# Fitting a minibinder to an Enterococcus response regulator

A surface that mixes exposed aromatic and aliphatic side chains with charged ones poses a chemical problem: a binder must cover the oily parts without stranding polar groups away from water. The target here, a response regulator from Enterococcus or possibly one domain of it, presented such a surface to a 67-residue minibinder.

Target sequence: MLKIFICDDEEIHRNRITNIIKNYVMMMDYDVEFQLAADNPYDILSYVSANKTEGIYFLDIDLNSDINGVELGKQIRLYDPTAKIIFVTTYTDFVYLTFLYKVEALDYIIKDNEEQLQQKIISCIDIAIERYMNTALSTREQIWLKSGAVDVKLYVDEILFFSSSPTPHKLIVHLDNRMIEYAKKLKN

Starting binder sequence: MSEAMSELIEEFVRILMRFARVGPEEIIERLAKEFSKAAKEGNEEEMERVIDELAELDREYRRRRRQ

A model of the two together, with the target as the first chain:
């Protein structure tokens, strides 16, 4: 069963987002469970580390904690590889822009306008459920490659071709939307 | 922060996340830094210029992959 999580340290925003989600899920009679609205990231991590979870996560970036919402999203994905992550934030620190793309979030929402916020959250719920249903119907083959100090997950059906690299002992994998240089394992 | 600024920031992030699937990390980092500087200065014209550059690069890199 798909589960919904919220993490926002400000009670007013947390309650508003919670009410939007609960009302919409009830109105649409979606088969999803609202699991947790937390005021700190560690309550989310405690849950997903202890329970096999397929979730939709609405995360504020500034959580007034030693880890922020971007880092929370990265850690959630270690436990829930299919996590559907939506950032919902007031956004006051632009430095996070250089790290956001690595989380593979569904959307990034600024919560300044209540009416726009509701429509954006509703749209994200619909998209997340649609993707969950499509994933449950089709299992895609995947591989892991080492690119520098990080491991990269790729779906086999997104790989166009492989080519040589100017760098010795490395190859390039070509995708529809990017190229990744990776270390070729030496044969025994 | 104005509604116009919020819309520009959301648009940039959405395009950036899409471009990250086709574009090199070096370009992503440069554009994110340029956009962040413009946003911090309240320079909406420069924010729009950076968005336009990112959108053009996104289209160019997707076209290259299909050919």

All structures and binding effects described here were inferred by computation, and none was observed in an experiment.

In the starting model, the binder's first helix lay against the target strand from D107 to I110, and its second helix met the target stretch from F94 to K102. Each variant was built from the working design, meaning the best design up to that point, and compared with it.

## 1. M1->P/I28->F/S36->Q

Swapping in M1->P/I28->F/S36->Q was predicted to leave a weaker binder. M1 had rested on target Y91 and I28 on target Y101, while S36 had hydrogen-bonded to the backbone of target F94. The variant could not be placed reliably on the target, so no single swap could be blamed. The working design stood.

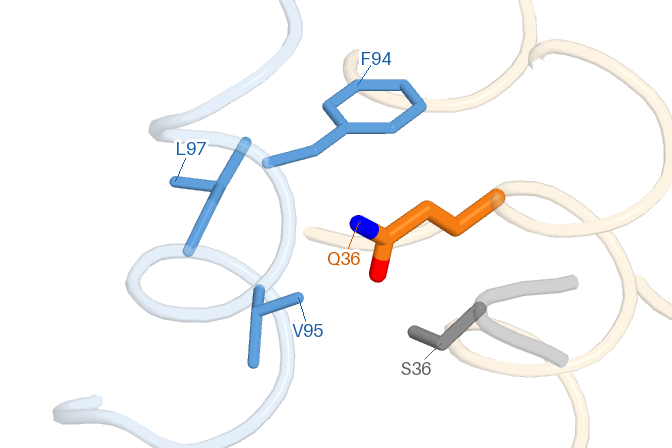
The S36->Q swap near target F94, V95 and L97, with the old side chain gray, the new one orange and target residues blue. Dashes in these pictures mark polar contacts in a single prediction; the discussion ignores those that don't recur across predictions.

## 2. R14->Y

The change was R14->Y, and the predicted hold on the target was looser. R14 had formed a salt bridge with target D107, although it also lay near the positive target K120. No dependable model of the complex emerged, but losing the charge pair plausibly cost more than relieving the repulsion saved. Arginine stayed.

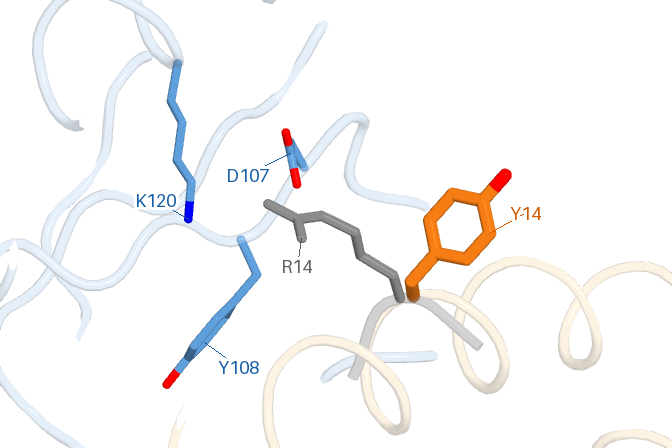
The R14->Y swap beside target D107, Y108 and K120.

## 3. E10->Y/S36->L

Built from the working design, the E10->Y/S36->L variant was the weaker binder in prediction. E10 had lain against target I109 and I110, hydrogen-bonded to the latter's backbone and paired with target K120. Tyrosine lacks that charge, and leucine cannot reproduce the hydrogen bond from S36 to target F94. Either loss could have mattered, but the variant's placement was uncertain. Both swaps were dropped.

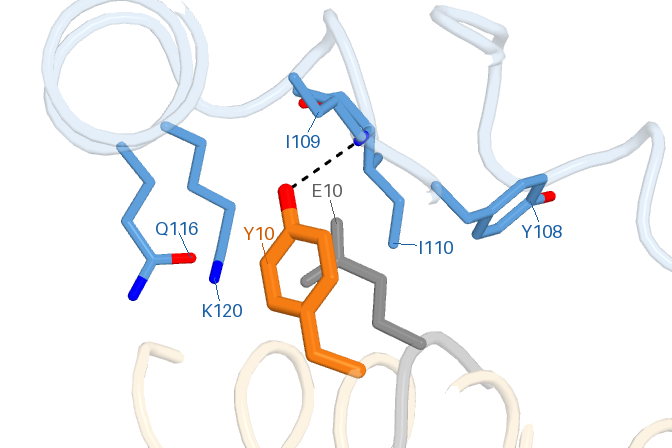
The E10->Y swap beside target I109, I110 and K120.

## 4. S6->I/I28->F

Set against the working design, S6->I/I28->F was computed to be a stronger binder. I6 gave up the serine's hydrogen bond to target D112 but fitted against target I110, D112 and N113. Where I28 had reached only target Y101, the larger F28 also covered target T98 and L100.

The binder shifted, bringing V13 onto target L97, M17 onto target L100, and the G23 backbone into a hydrogen bond with target Y101. R14 moved clear of target K120, while E25 lost its side-chain bonds to target Y101 and K102. Broader nonpolar burial probably outweighed the polar losses. Both swaps were carried forward.

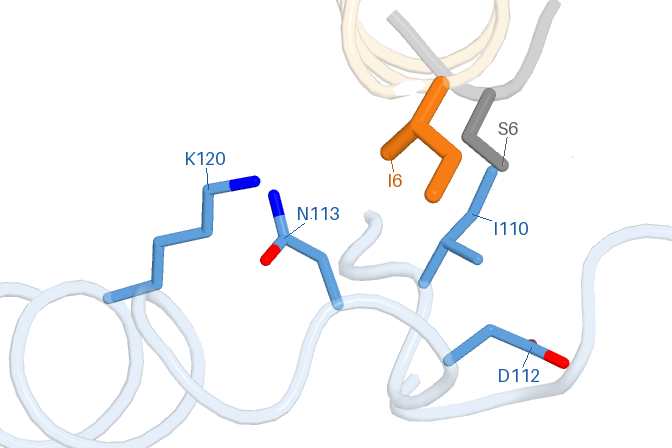
The S6->I swap beside target I110, D112 and N113.

## 5. E3->Q/F28->M

Introducing E3->Q/F28->M was expected to weaken binding. E3 had hydrogen-bonded to target Q116, and F28 had spanned target T98, L100 and Y101. A flexible methionine may have covered that patch less well than a rigid ring, though the paired swaps and the lack of a trustworthy structure left this open. Neither was kept.

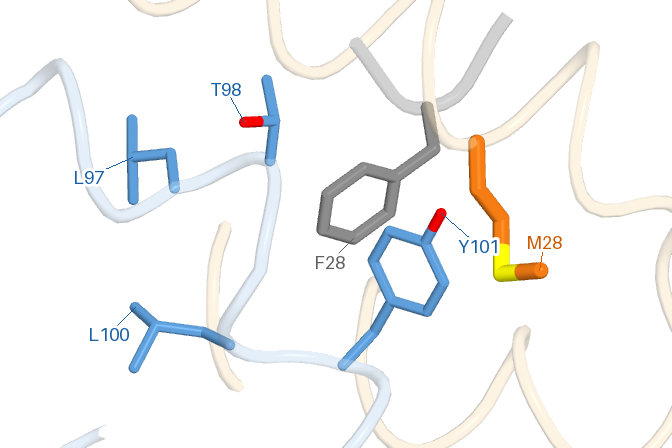
The F28->M swap beside target T98, L100 and Y101.

## 6. V13->G/M17->I

With the change V13->G/M17->I, the modelled hold became tighter. V13 had leaned on target L97 and Y108, which glycine only grazed. I17 kept the methionine's contacts with target L100 and A105 and added target D107.

Elsewhere, I6 gained target Y91, E10 regained target I109, and L16 met target L97. Contacts lapsed between E3 and target Q116, I6 and target N113, and K33 and target T98. Removing bulk may have let the helix settle better, despite glycine's usual cost to helix stability. Both swaps entered the working design, their separate contributions unknown.

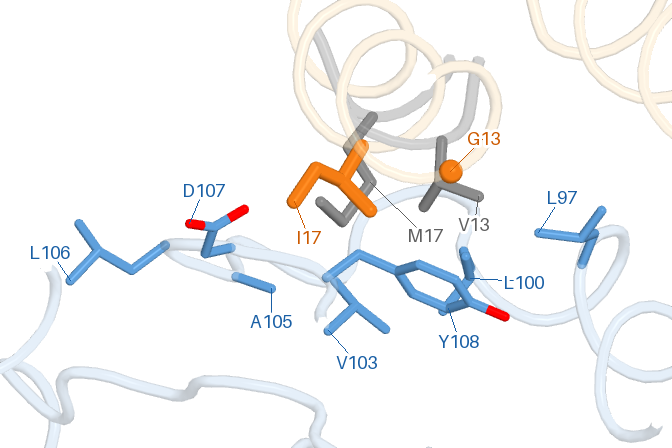
The M17->I and V13->G swaps near target L97, L100, A105, D107 and Y108.

## 7. G13->Y/E25->R/F28->A

The G13->Y/E25->R/F28->A variant, made from the working design, was predicted to be much the weaker binder. It had no credible modelled position on the target. Tyrosine might have crowded target L97 and Y108, alanine removed the ring covering target T98, L100 and Y101, and arginine reversed a charge beside that last residue. Any of these could have contributed, and all were discarded.

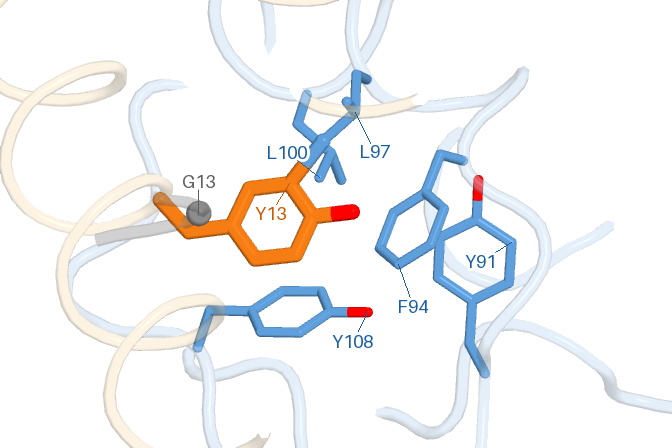
The G13->Y swap among target Y91, F94, L97, L100 and Y108.

## 8. F12->W/E25->R

Compared with the working design, F12->W/E25->R was a far weaker binder by computation. F12 had rested on target L97, while E25 had lain against target Y101 and hydrogen-bonded to it through the binder's backbone. The new contacts could not be established. Tryptophan may have been too bulky, or arginine unwelcome near the positive target K102. The working design was unchanged.

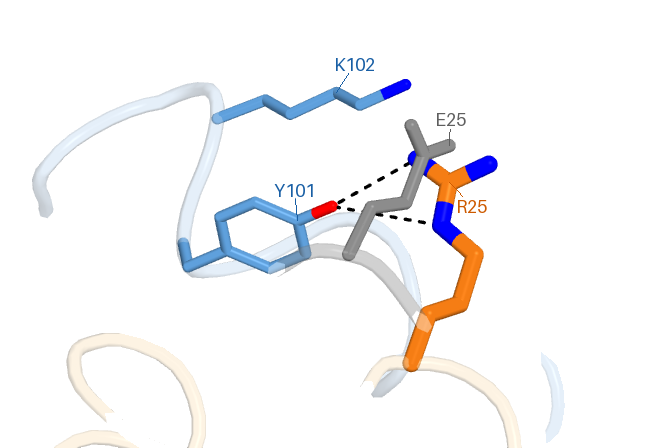
The E25->R swap beside target Y101 and K102.

## 9. S36->Q

Swapping in S36->Q was predicted to give a stronger binder. Serine had touched target F94 and hydrogen-bonded to its backbone. Glutamine did the same with both target F94 and V95, although A32 lost contact with target L97. The longer side chain apparently carried its amide to backbone groups beyond serine's reach. This swap, part of an unsuccessful combination in variant 1, was now kept.

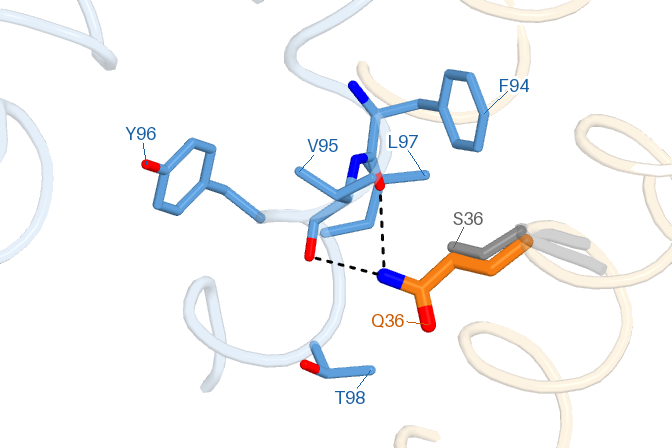
The S36->Q swap beside the target segment from F94 to T98.

## 10. A20->G

The change was A20->G, and the computed hold was far looser. The alanine methyl group had pressed against target Y101, which glycine scarcely reached. I6 also lost target Y91, and I17 lost target D107. The missing methyl contact, perhaps together with a more flexible helix, was the likely cause. Alanine was retained.

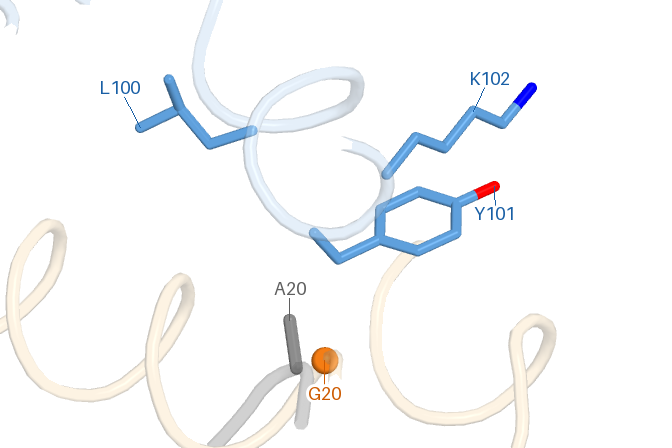
The A20->G swap beside target L100, Y101 and K102.

## 11. E3->R/I9->T

Derived from the working design, E3->R/I9->T was modelled as neither stronger nor weaker. E3 had only brushed target N113, whereas R3 formed a salt bridge with target E115. T9 kept the isoleucine's contact with target I110 but exchanged target F94 for Y91, which binder M5 also reached. Gains and losses may have cancelled, and the pair was not adopted.

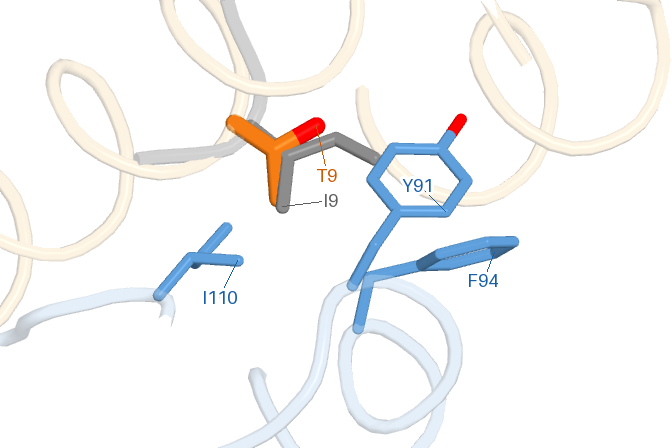
The I9->T swap among target Y91, F94 and I110.

## 12. F28->I/Q36->S

Set against the working design, F28->I/Q36->S was predicted to be a far weaker binder. Both swaps restored starting residues. I28 held target Y101 but lost target T98 and L100, and S36 no longer reached target V95. The backbone hydrogen bonds from G23 and E25 to target Y101 also vanished, as did the contact of I17 with target L100. The larger pair thus seemed to support neighboring contacts as well, and it stayed.

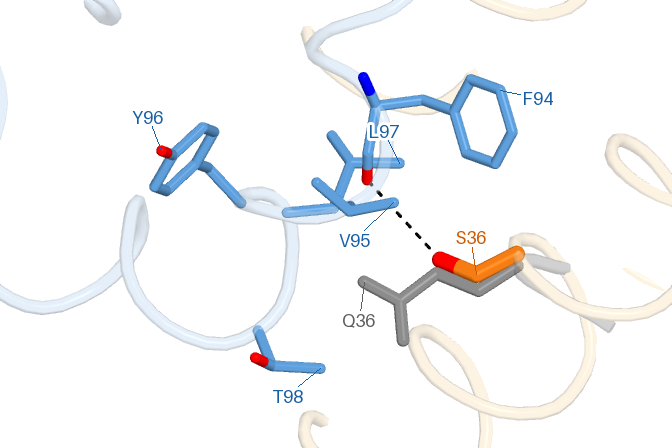
The Q36->S swap beside the target segment from F94 to T98.

## 13. E3->R

Swapping in E3->R alone was expected to leave an equally good binder. Like the glutamate, the arginine merely skimmed target N113, and the salt bridge of variant 11 did not appear. Charge at this position seemed to matter little by itself. The working design kept E3.

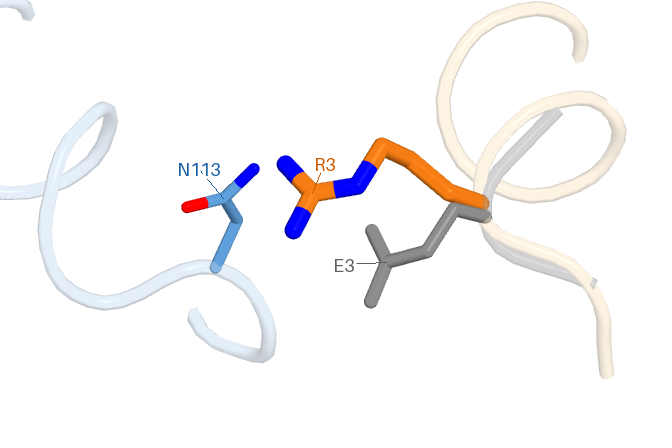
The E3->R swap near target N113.

## 14. E7->R/E25->K/K33->E

After the change E7->R/E25->K/K33->E, the predicted hold was much looser. E7 had made only glancing contact with target N113, as had K33 with target T98, whereas E25 had sat against target Y101. No reliable complex was obtained, and the charge reversals were dropped. As in variants 7 and 8, a positive residue at binder position 25 accompanied a large loss, though it was never tested alone.

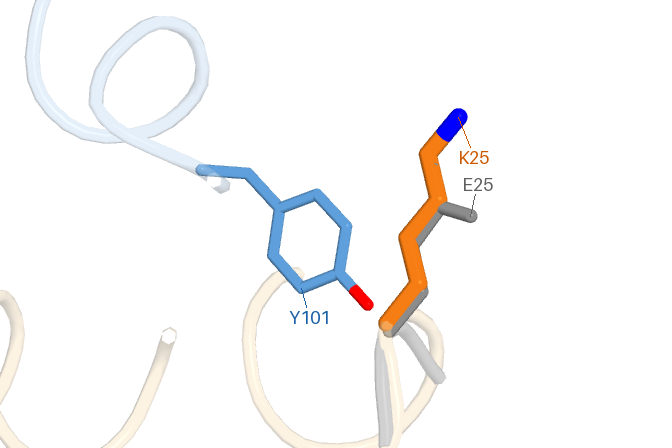
The E25->K swap beside target Y101.

## 15. Q36->N

Built from the working design, the Q36->N variant was computed to be by far the weaker binder. Asparagine still touched target F94 but lost contact with target V95 and the hydrogen bonds to both backbones. It carries the same amide on a chain one methylene shorter, which suggested that reach and geometry were decisive. Glutamine remained.

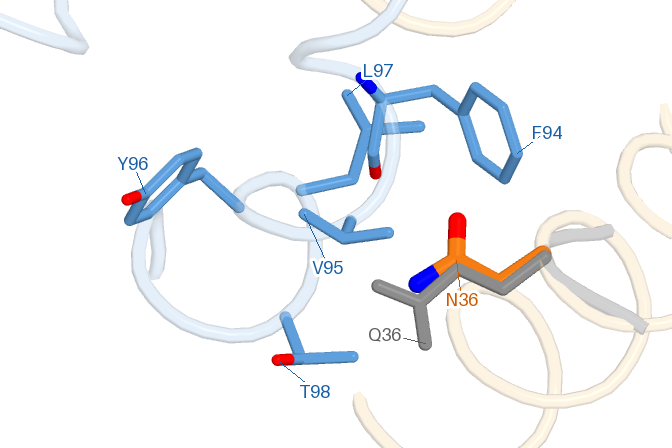
The Q36->N swap beside the target segment from F94 to T98.

## 16. E10->S/I17->V

Relative to the working design, E10->S/I17->V was a weaker binder in prediction. S10 still touched target I110 but lost the hydrogen bond to its backbone, the contact with target I109 and the salt bridge with target K120. I9 also left target I110. V17 kept the isoleucine's partners and added target Y108, and A32 regained target L97. The contacts pointed toward the glutamate's loss without isolating it. Neither swap was kept.

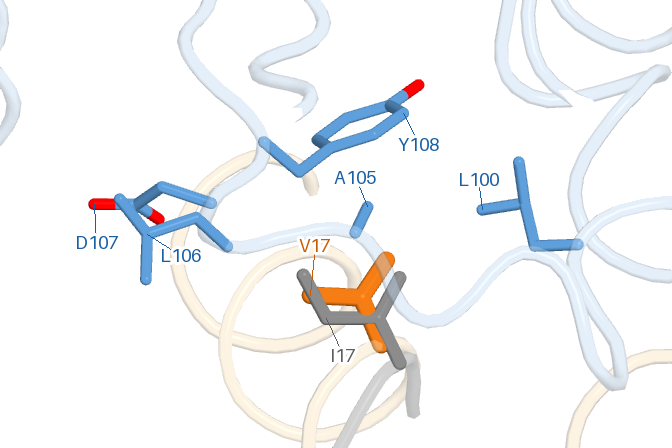
The I17->V swap among target L100, A105, D107 and Y108.

## 17. M1->P/E3->R/I9->T

Swapping in M1->P/E3->R/I9->T was predicted to leave a stronger binder. P1 rested on target Y91, as methionine had. R3 paired with target E115, T9 lay against target Y91 and I110, and M5 reached target Y91. I17 exchanged target L100 and D107 for Y108.

Only the proline distinguished this design from variant 11, so it made the difference in this setting. Its own contact did not explain why, although a stiffer approach to the first helix was one possibility. All three swaps were carried forward.

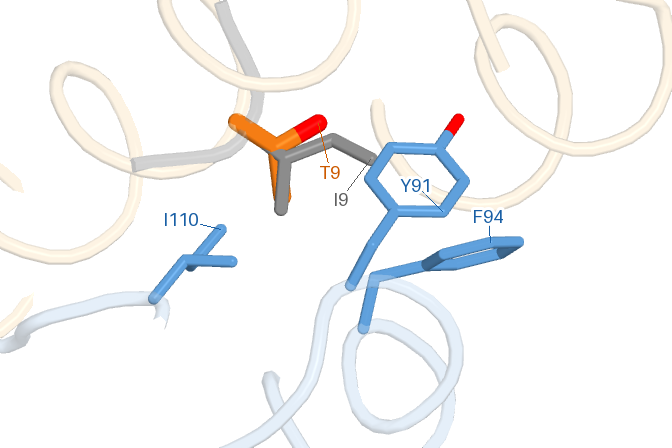
The I9->T swap beside target Y91, F94 and I110.

## The final design and what the target favors

Variant 17 was the best design overall. It carried M1->P/E3->R/S6->I/I9->T/V13->G/M17->I/I28->F/S36->Q, had a confidently modelled interface, and was predicted to bind far better than the start.

Final binder sequence: PSRAMIELTEEFGRILIRFARVGPEEIFERLAKEFQKAAKEGNEEEMERVIDELAELDREYRRRRRQ

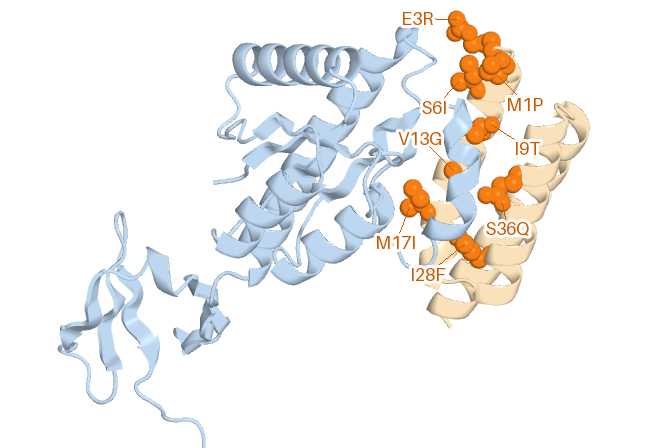
The whole final complex, with the target pale blue, the binder pale orange and side chains that differ from the start as orange spheres.

Along the binder's first helix, the predictions favored nonpolar packing flanked by matched charges. Isoleucine at position 6 covered target Y91 and I110, and isoleucine at 17, accepted together with glycine at 13, met target F87, A105 and Y108. Glutamate at 10 engaged target K120 and the target I110 backbone, while arginines at 14 and 21 paired with target D107 and E104, respectively. Proline at 1 helped alongside R3 and T9.

Around target Y101, the favored binder residues were alanine at 20 and phenylalanine at 28, supported by backbone hydrogen bonds from G23 and E25. Binder position 36 was best served by glutamine, long enough to reach the backbone of target F94 and V95.

The clearest things to avoid in the binder, each tested alone, were tyrosine at 14, glycine at 20 and a shorter polar side chain at 36. Combined swaps argued more tentatively against replacing E10 or F28, adding bulk at 12 or 13, and placing a positive charge at 25.